User: How can a binder grip a site where exposed hydrophobic side chains lie among charged groups that are costly to bury? The target is the cobalamin biosynthesis protein CbiG from Cuspidothrix issatschenkoi.

Target sequence: MVDKENLWVGVGCQRGISQELIHTAIKQVFEEYQLIYTHIAGIATIDKKASEIALLEFCQLEKFIFKTFSPELLNNVFVPNPNHNITKFMGTSSIAEASAILAAREPTSKEIKLSKLLVPKQILRLPETAVSVTIAVAKSVEKS

Starting binder, a 74-residue miniprotein: NKIEELKEEAKILEEMMEELEEIIYGIFKILHKSKSHSSKSSFLEKQFEELLRIYRYFQKELKKVEKKIKEVKN

A model of the two together, with the target as the first chain:
């Protein structure tokens, strides 16, 4: 069924979200952008002192690879307009895009690839919850 | 006083949740490395699920305490 696992889903969310909400959010984004769910290689996010438990649960259930990146690395992903300075704290939506891009660039410890941002940040607040989740999707692309 | 008792209760719950987060993540990393090994993986998967259940219980209790703190302040 699955030919490639080359999509990296970057997630920004607050502590307390459920894995069901994360799953629903990802499926909604994939349907809207006509992406194939089974092409997901893994989930990416910011490296917090404690990992988001809902993301760990989601990755375990779906058997996705889980990658985290330091704030310093995430800041390096955005090449600012020369008139911009990215010295301020980045929001959750920036986390989703930057982490997806970084994960797609280095899908394994042995590989460096190009990346393409297929879905820019999508902010989803599902009904009946006070919590939102931010989703972005990047694709690993062969350098040559 | 009532507010201080509730705050101390919340602090204890948060500390227990932080300890569980580290244990849960540790188990997750082991499961991730041993995807191809079935018997130990099954035991660890059960432990992972049980610890998540306990974590979610503490999460709910913390929300109750936080709600009570807001009610007393009003």
């Amino acid at each position: 069924m699955v030919d490639k696992e080359n999509l990296w889903v970057g997630v920004g969310c607050q502590r307390g979200i459920s894995q069901e909400l994360i799953h629903t959010a990802i499926k909604q984004v994939f349907e809207e952008y006509q992406l194939i769910y089974t092409h997901i290689a893994g989930i990416a996010t910011i490296d917090k002192k404690a990992s988001e438990i809902a993301l760990l649960e989601f990755c375990q259930l779906e058997k996705f690879i889980f990658k985290t990146f330091s704030p310093e690395l995430l800041n390096n992903v955005f090449v600012p307009n020369p008139n911009h300075n990215i010295t301020k704290f980045m929001g959750t939506s920036s986390i989703a895009e930057a982490s997806a891009i970084l994960a797609a660039r280095e899908p394994t410890s042995k590989e460096i690839k190009l990346s393409k941002l297929l879905v820019p940040k999508q902010i989803l607040r599902l009904p009946e919850t006070a919590v939102s989740v931010t989703i972005a999707v990047a694709k690993s692309v062969e350098k040559s | 006083n009532k507010i201080e008792e509730l705050k101390e209760e919340a602090k204890i719950l948060e500390e227990m949740m932080e300890e569980l987060e580290e244990i849960i993540y540790g188990i997750f990393k082991i499961l991730h490395k041993s995807k191809s090994h079935s018997s130990k993986s099954s035991f660890l998967e059960k432990q992972f699920e049980e610890l998540l259940r306990i974590y979610r219980y503490f999460q709910k209790e913390l929300k109750k305490v936080e709600k009570k703190i807001k009610e007393v302040k009003n």

Expert: It must cover the nonpolar surface while leaving charges paired or wet. Here the binder's two helices face the target's helical stretch from Ile53 to Gln60, a strand bearing Phe66 and a loop bearing Arg15. All structures and outcomes are computed, and none is confirmed by experiment.

User: What do the binder substitutions E21D and Q59N do?

Expert: They are predicted to be neutral, so the starting design remains the incumbent. In helix 1, Asp21 gives up the salt bridge to target Arg15 but keeps touching Ile53, packs against Ala50 and hydrogen-bonds to the Ser51 backbone. In helix 2, Asn59 loses a faint contact with target Gly16. Binder Glu22 and His32 gain contacts, so gains may offset losses.

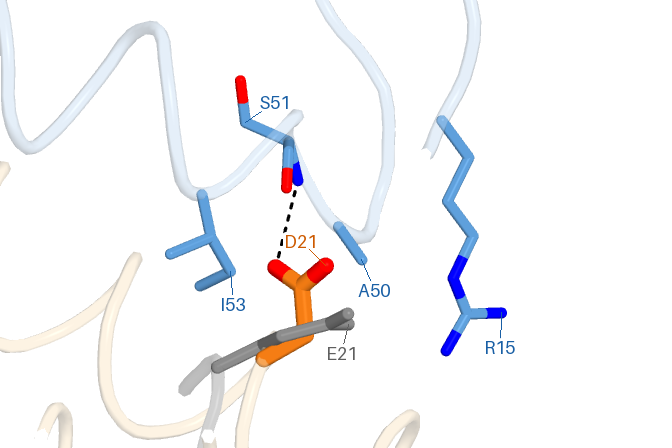
E21D, with the old side chain gray, the new one orange, and target Arg15, Ala50, Ser51 and Ile53 blue. Throughout, dashed lines are the polar contacts of just the one model drawn; the text goes by what most predictions agree on, which may be fewer bonds.

User: And E21D paired with M17R?

Expert: This mutant is computed to be unfavorable, with no reliable binding geometry. Met17 in helix 1 grazes target Arg15. Since Asp21 is tolerated in the previous mutant, the likelier culprit is Arg17, which could repel that arginine.

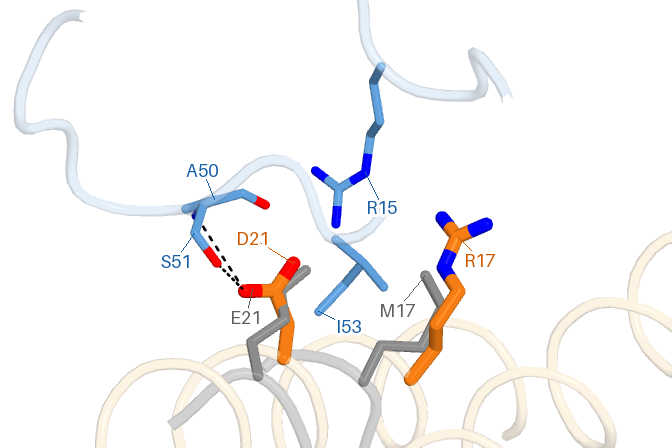
E21D and M17R near target Arg15, Ala50, Ser51 and Ile53.

User: What about F48L with R56P, in helix 2?

Expert: The pair is predicted to be deleterious, and its placement is uncertain. Phe48 rests on target Leu56, Glu57 and Gln60, while Arg56 forms a salt bridge with that glutamate. Leucine offers less surface, and proline removes the charge and may distort the helix.

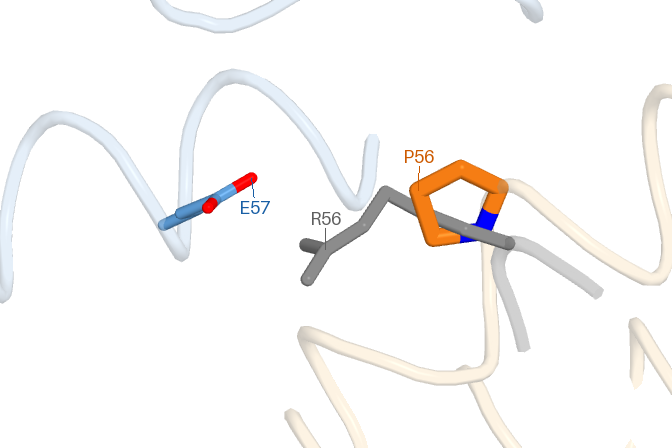
R56P, overlaid on the earlier pose, beside target Glu57.

User: How do E45F and F48V fare?

Expert: They are computed to be unfavorable, leaving no dependable pose. Glu45 in helix 2 only brushes target Gln60. A new ring there apparently cannot replace the one removed from position 48, though either substitution could be responsible.

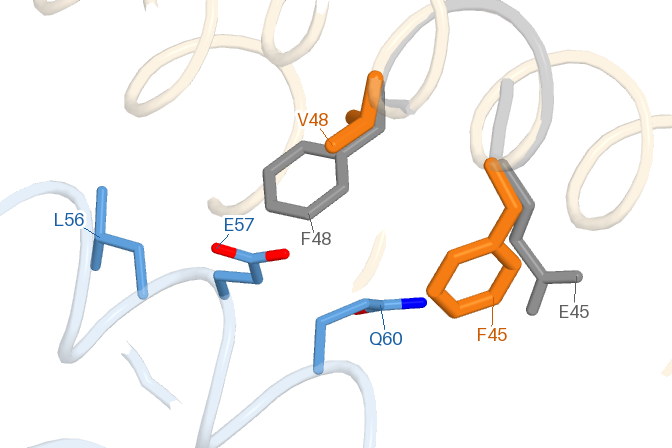
E45F and F48V, overlaid on the earlier pose, with target Leu56, Glu57 and Gln60.

User: What follows from E21I and I24F?

Expert: The prediction is deleterious, with the docking unresolved. Both helix 1 positions originally pack against target Ile53. Isoleucine cannot keep the salt bridge to Arg15, and phenylalanine may be too bulky at position 24.

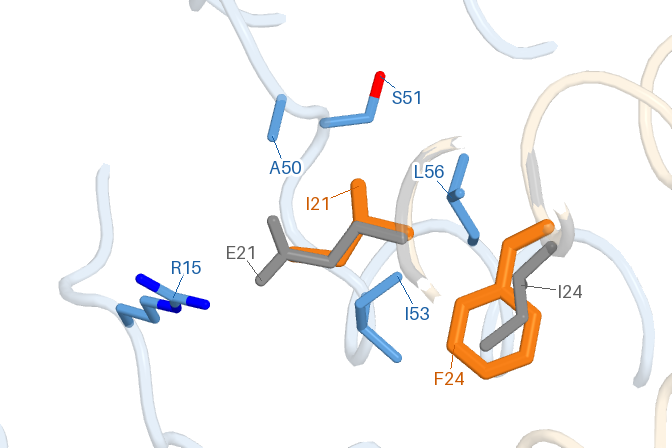
E21I and I24F, overlaid on the earlier pose, near target Arg15, Ile53 and Leu56.

User: And K35R with F48Y?

Expert: This combination is computed to be unfavorable and yields no trustworthy complex. Lys35 lies in a binder loop without lasting target contact. Suspicion therefore falls on Tyr48, whose hydroxyl may fit poorly where phenylalanine meets the target helix.

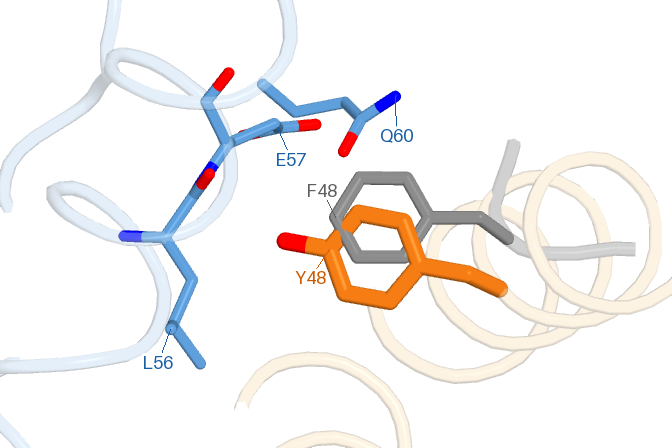
F48Y beside target Leu56, Glu57 and Gln60.

User: What happens with F28E and K63F?

Expert: They are predicted to be deleterious, and the binder finds no convincing position. Phe28 in helix 1 covers target Leu56, Cys59, Gln60 and Phe66, whereas Lys63 in helix 2 has no regular partner. Putting a carboxylate on that largely nonpolar patch is the probable cost.

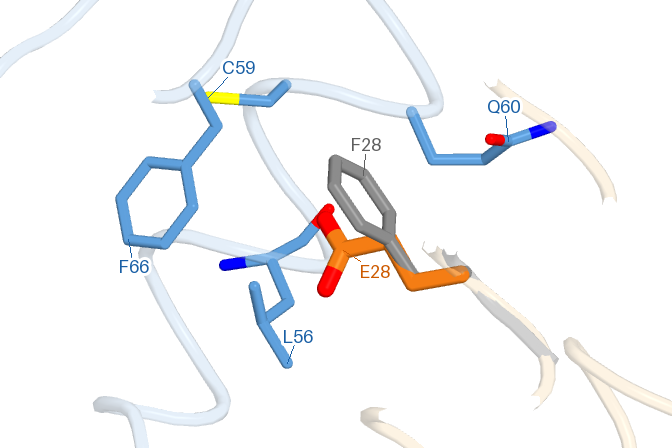
F28E, overlaid on the earlier pose, with target Leu56, Cys59, Gln60 and Phe66.

User: What about L31I and L52V?

Expert: The mutant is predicted to be beneficial and becomes the incumbent. In helix 1, Ile31 packs against target Gln60, which leucine only skimmed. In helix 2, position 52 shifts its contact from target Glu57 to Ile53. These branched side chains may fit more snugly, but their contributions cannot be separated.

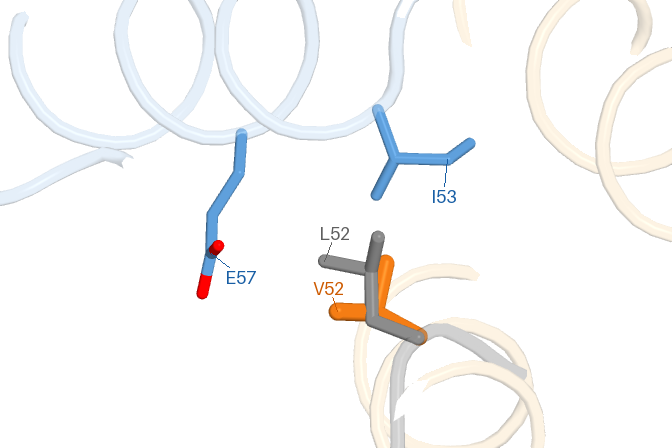
L52V with target Ile53 and Glu57.

User: And E14D with I27V, in helix 1?

Expert: They are computed to be favorable, and both carry forward. Glu14 has no stable partner, but the shorter Asp14 forms a salt bridge with target Arg15. Position 27 stays off the interface, making the new charge pair the plausible, though unisolated, explanation.

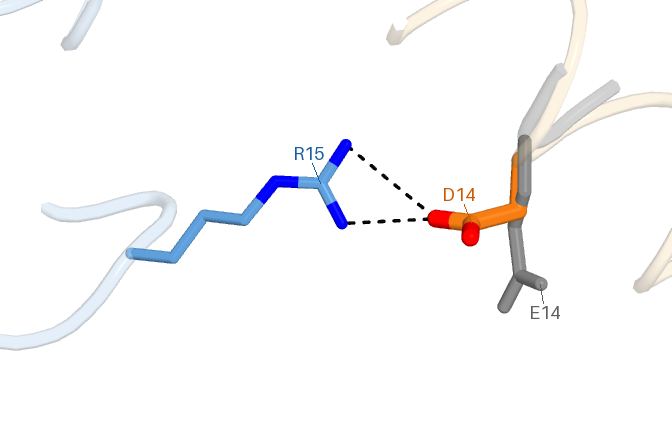
E14D beside target Arg15.

User: How does the binder take Y25M and F48M?

Expert: The effect is predicted to be strongly deleterious, with no credible pose. In the incumbent, Tyr25 of helix 1 lies against target Ala50, Ser51 and Leu56, and Phe48 shares that leucine. Flexible methionines probably cannot reproduce the broad, rigid faces of these rings.

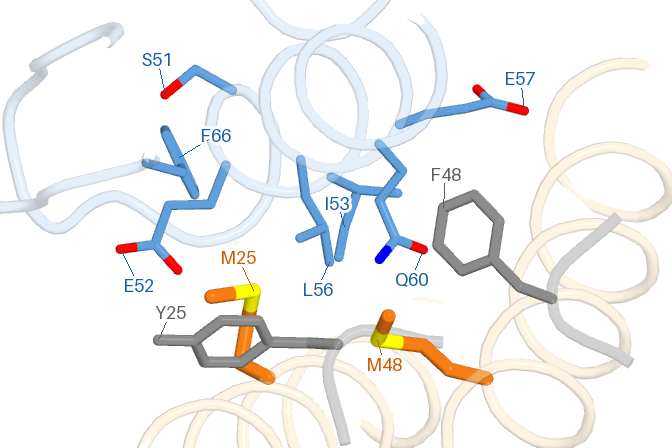
Y25M and F48M near target Ser51, Ile53, Leu56, Glu57 and Gln60.

User: What do F28Y and Q59V do?

Expert: They are computed to be unfavorable. Tyr28 retains target Leu56 and Phe66 but loses Cys59 and Gln60, perhaps because its hydroxyl displaces the ring. Val59 packs against target Gly16 and binder Met17 against Arg15, apparently without compensating.

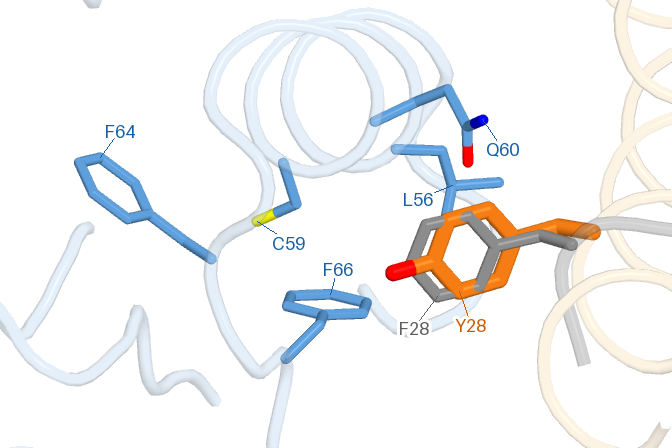
F28Y among target Leu56, Cys59, Gln60, Phe64 and Phe66.

User: And E18Y with H32R, in helix 1?

Expert: This pair is predicted to be beneficial, giving a new incumbent. Where Glu18 scarcely meets target Arg15, tyrosine packs against it and hydrogen-bonds to it. Arg32 trades histidine's hydrogen bond to target Gln60 for bonds to the backbone of Cys59 and Phe64, a natural role for a long hydrogen-bond donor. Either may help, even though binder Phe28 loses its Gln60 contact.

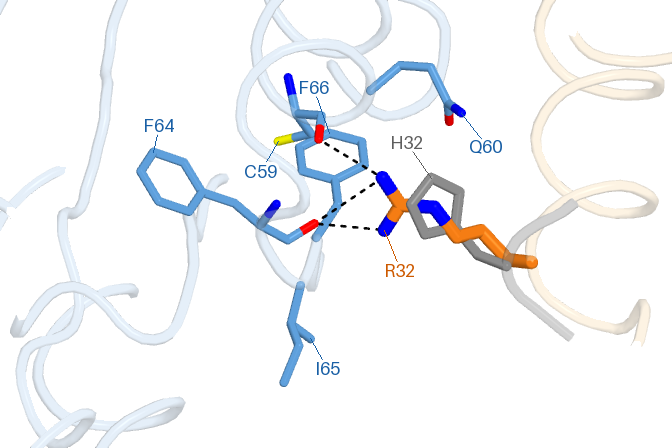
H32R near target Cys59, Gln60 and Phe64.

User: What about V52I and Y55F, in helix 2?

Expert: The computed effect is unfavorable. Both positions still touch target Ile53, and Ile52 also reaches Glu57, but binder Gln59 loses the incumbent's hydrogen bond to the target Gly16 backbone. The added methyl or missing hydroxyl may shift the helix.

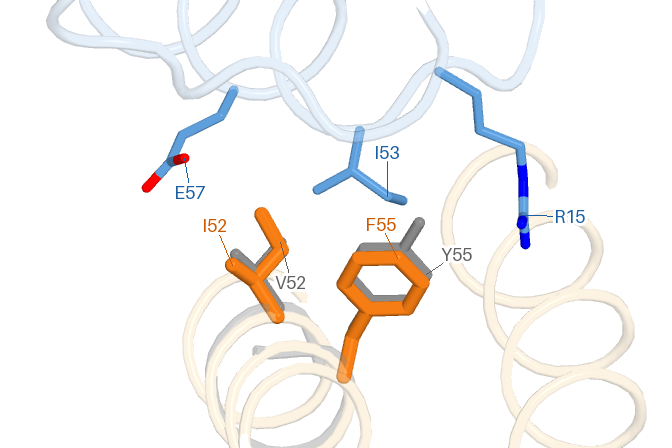
V52I and Y55F with target Arg15, Ile53 and Glu57.

User: How do R32M and R56L compare?

Expert: They are predicted to be deleterious. Met32 loses the backbone hydrogen bonds and merely grazes target Gln60 and Phe64. Leu56 on the binder hardly reaches target Glu57, and the salt bridge is gone. Both sites seem to suit polar donors better than hydrocarbon bulk.

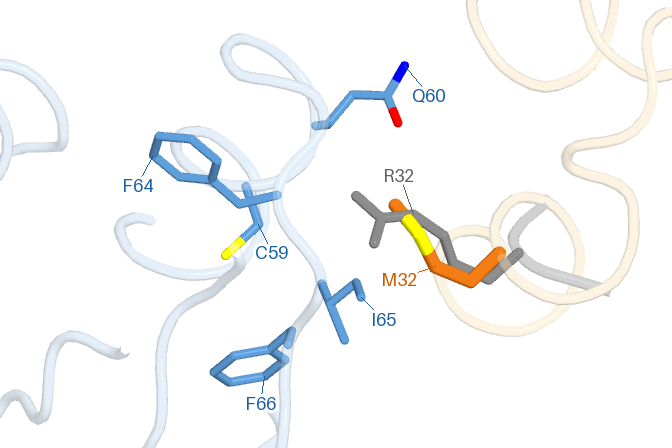
R32M near target Cys59, Gln60 and Phe64.

User: And E21K with Y55L?

Expert: The mutant is computed to be markedly unfavorable, with no settled placement. Lysine puts a positive charge where glutamate pairs with target Arg15, and leucine removes a ring from target Ile53. Repulsion and poorer packing could both contribute.

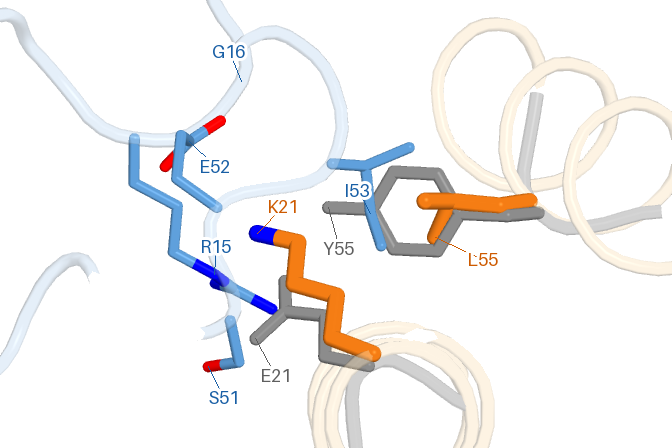
E21K and Y55L, overlaid on the earlier pose, near target Arg15, Gly16 and Ile53.

User: What comes of Y25L and F48Y?

Expert: They are predicted to be severely deleterious, and no reliable complex emerges. Both alter rings that meet target Leu56. Tyr48 also appears in an earlier, less damaging mutant, so losing Tyr25 may add to the cost, although the backgrounds differ.

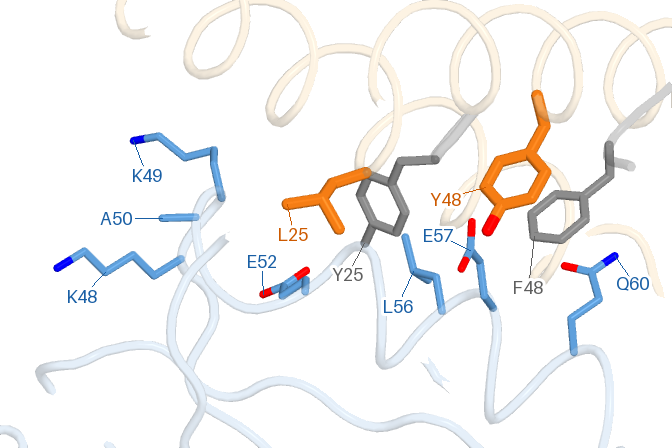
Y25L and F48Y near target Ala50, Leu56, Glu57 and Gln60.

User: What about I12E and I24T, in helix 1?

Expert: These are computed to be favorable and join the incumbent. Position 12 makes no sustained target contact before or after, and the smaller Thr24 packs against target Ile53 as isoleucine does. The contacts do not explain the gain.

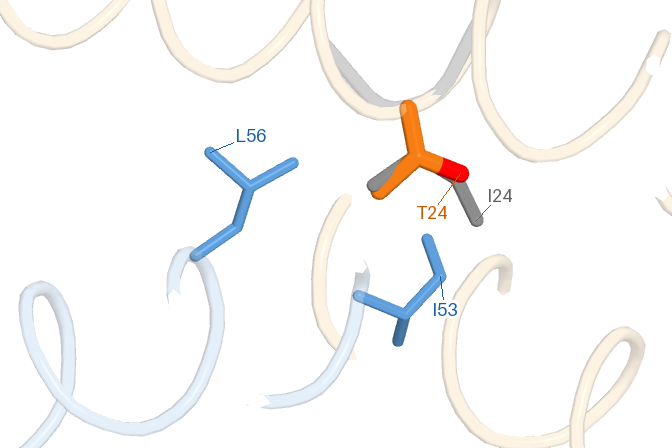
I24T beside target Ile53 and Leu56.

User: And F48L with Q59P?

Expert: A strongly deleterious effect is predicted, with the pose undetermined. Leucine shrinks the surface offered to the target helix. Proline removes the side chain that hydrogen-bonds to target Gly16 and may also disrupt helix 2.

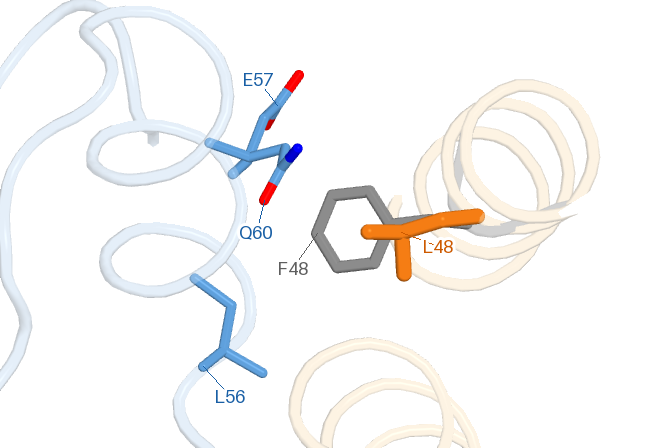
F48L, overlaid on the earlier pose, with target Leu56, Glu57 and Gln60.

User: What do I23A and E45D do?

Expert: They are predicted to be neutral, so the incumbent stands. Position 23 in helix 1 stays away from the target. Asp45 keeps a marginal contact with target Gln60 but loses one with Lys63, while binder Arg32 gains a hydrogen bond to Gln60. Both substituted positions appear peripheral.

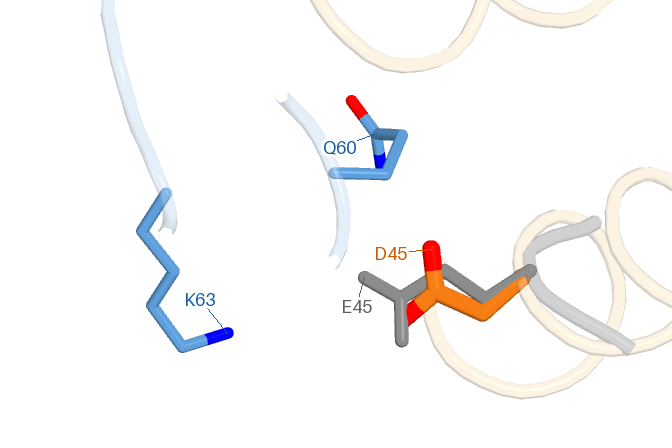
E45D near target Gln60 and Lys63.

User: Which design is best overall?

Expert: The one carrying I12E, E14D, E18Y, I24T, I27V, L31I, H32R and L52V. It is computed to be far more favorable than the start, with a confidently predicted interface.

Its sequence: NKIEELKEEAKELDEMMYELEEITYGVFKIIRKSKSHSSKSSFLEKQFEELVRIYRYFQKELKKVEKKIKEVKN

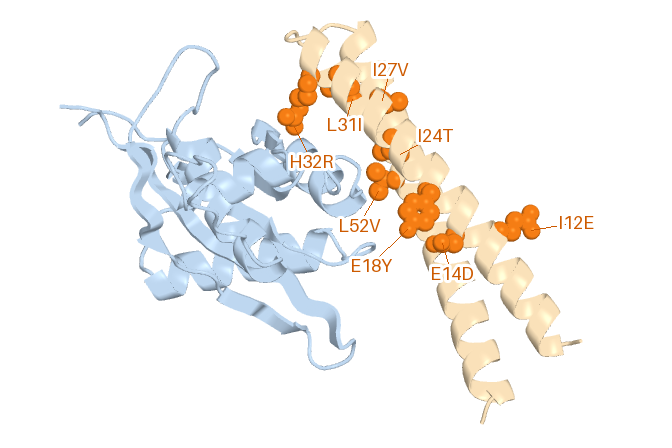
The final complex, with the target pale blue, the binder pale orange and side chains that differ from the start as orange spheres.

User: What does this target want from a binder?

Expert: The predictions favor an aromatic core of binder Tyr25, Phe28 and Phe48 around target Leu56. Target Ile53 is best covered by compact Thr24 and Val52 alongside Tyr55.

At the rim, they favor complementary polar groups. Binder Asp14, Tyr18 and Glu21 surround target Arg15, and binder Arg56 pairs with target Glu57. Hydrogen bonds run from binder Glu22 to target Ser51, from Arg32 to the target backbone at Cys59 and Phe64, and from Gln59 to that of Gly16.

They disfavor positive charge near target Arg15, prolines in helix 2, nonpolar replacements for the two interface arginines, and changes to the core rings, even phenylalanine to tyrosine. Because every mutant carries paired substitutions, these preferences for individual positions remain inferences.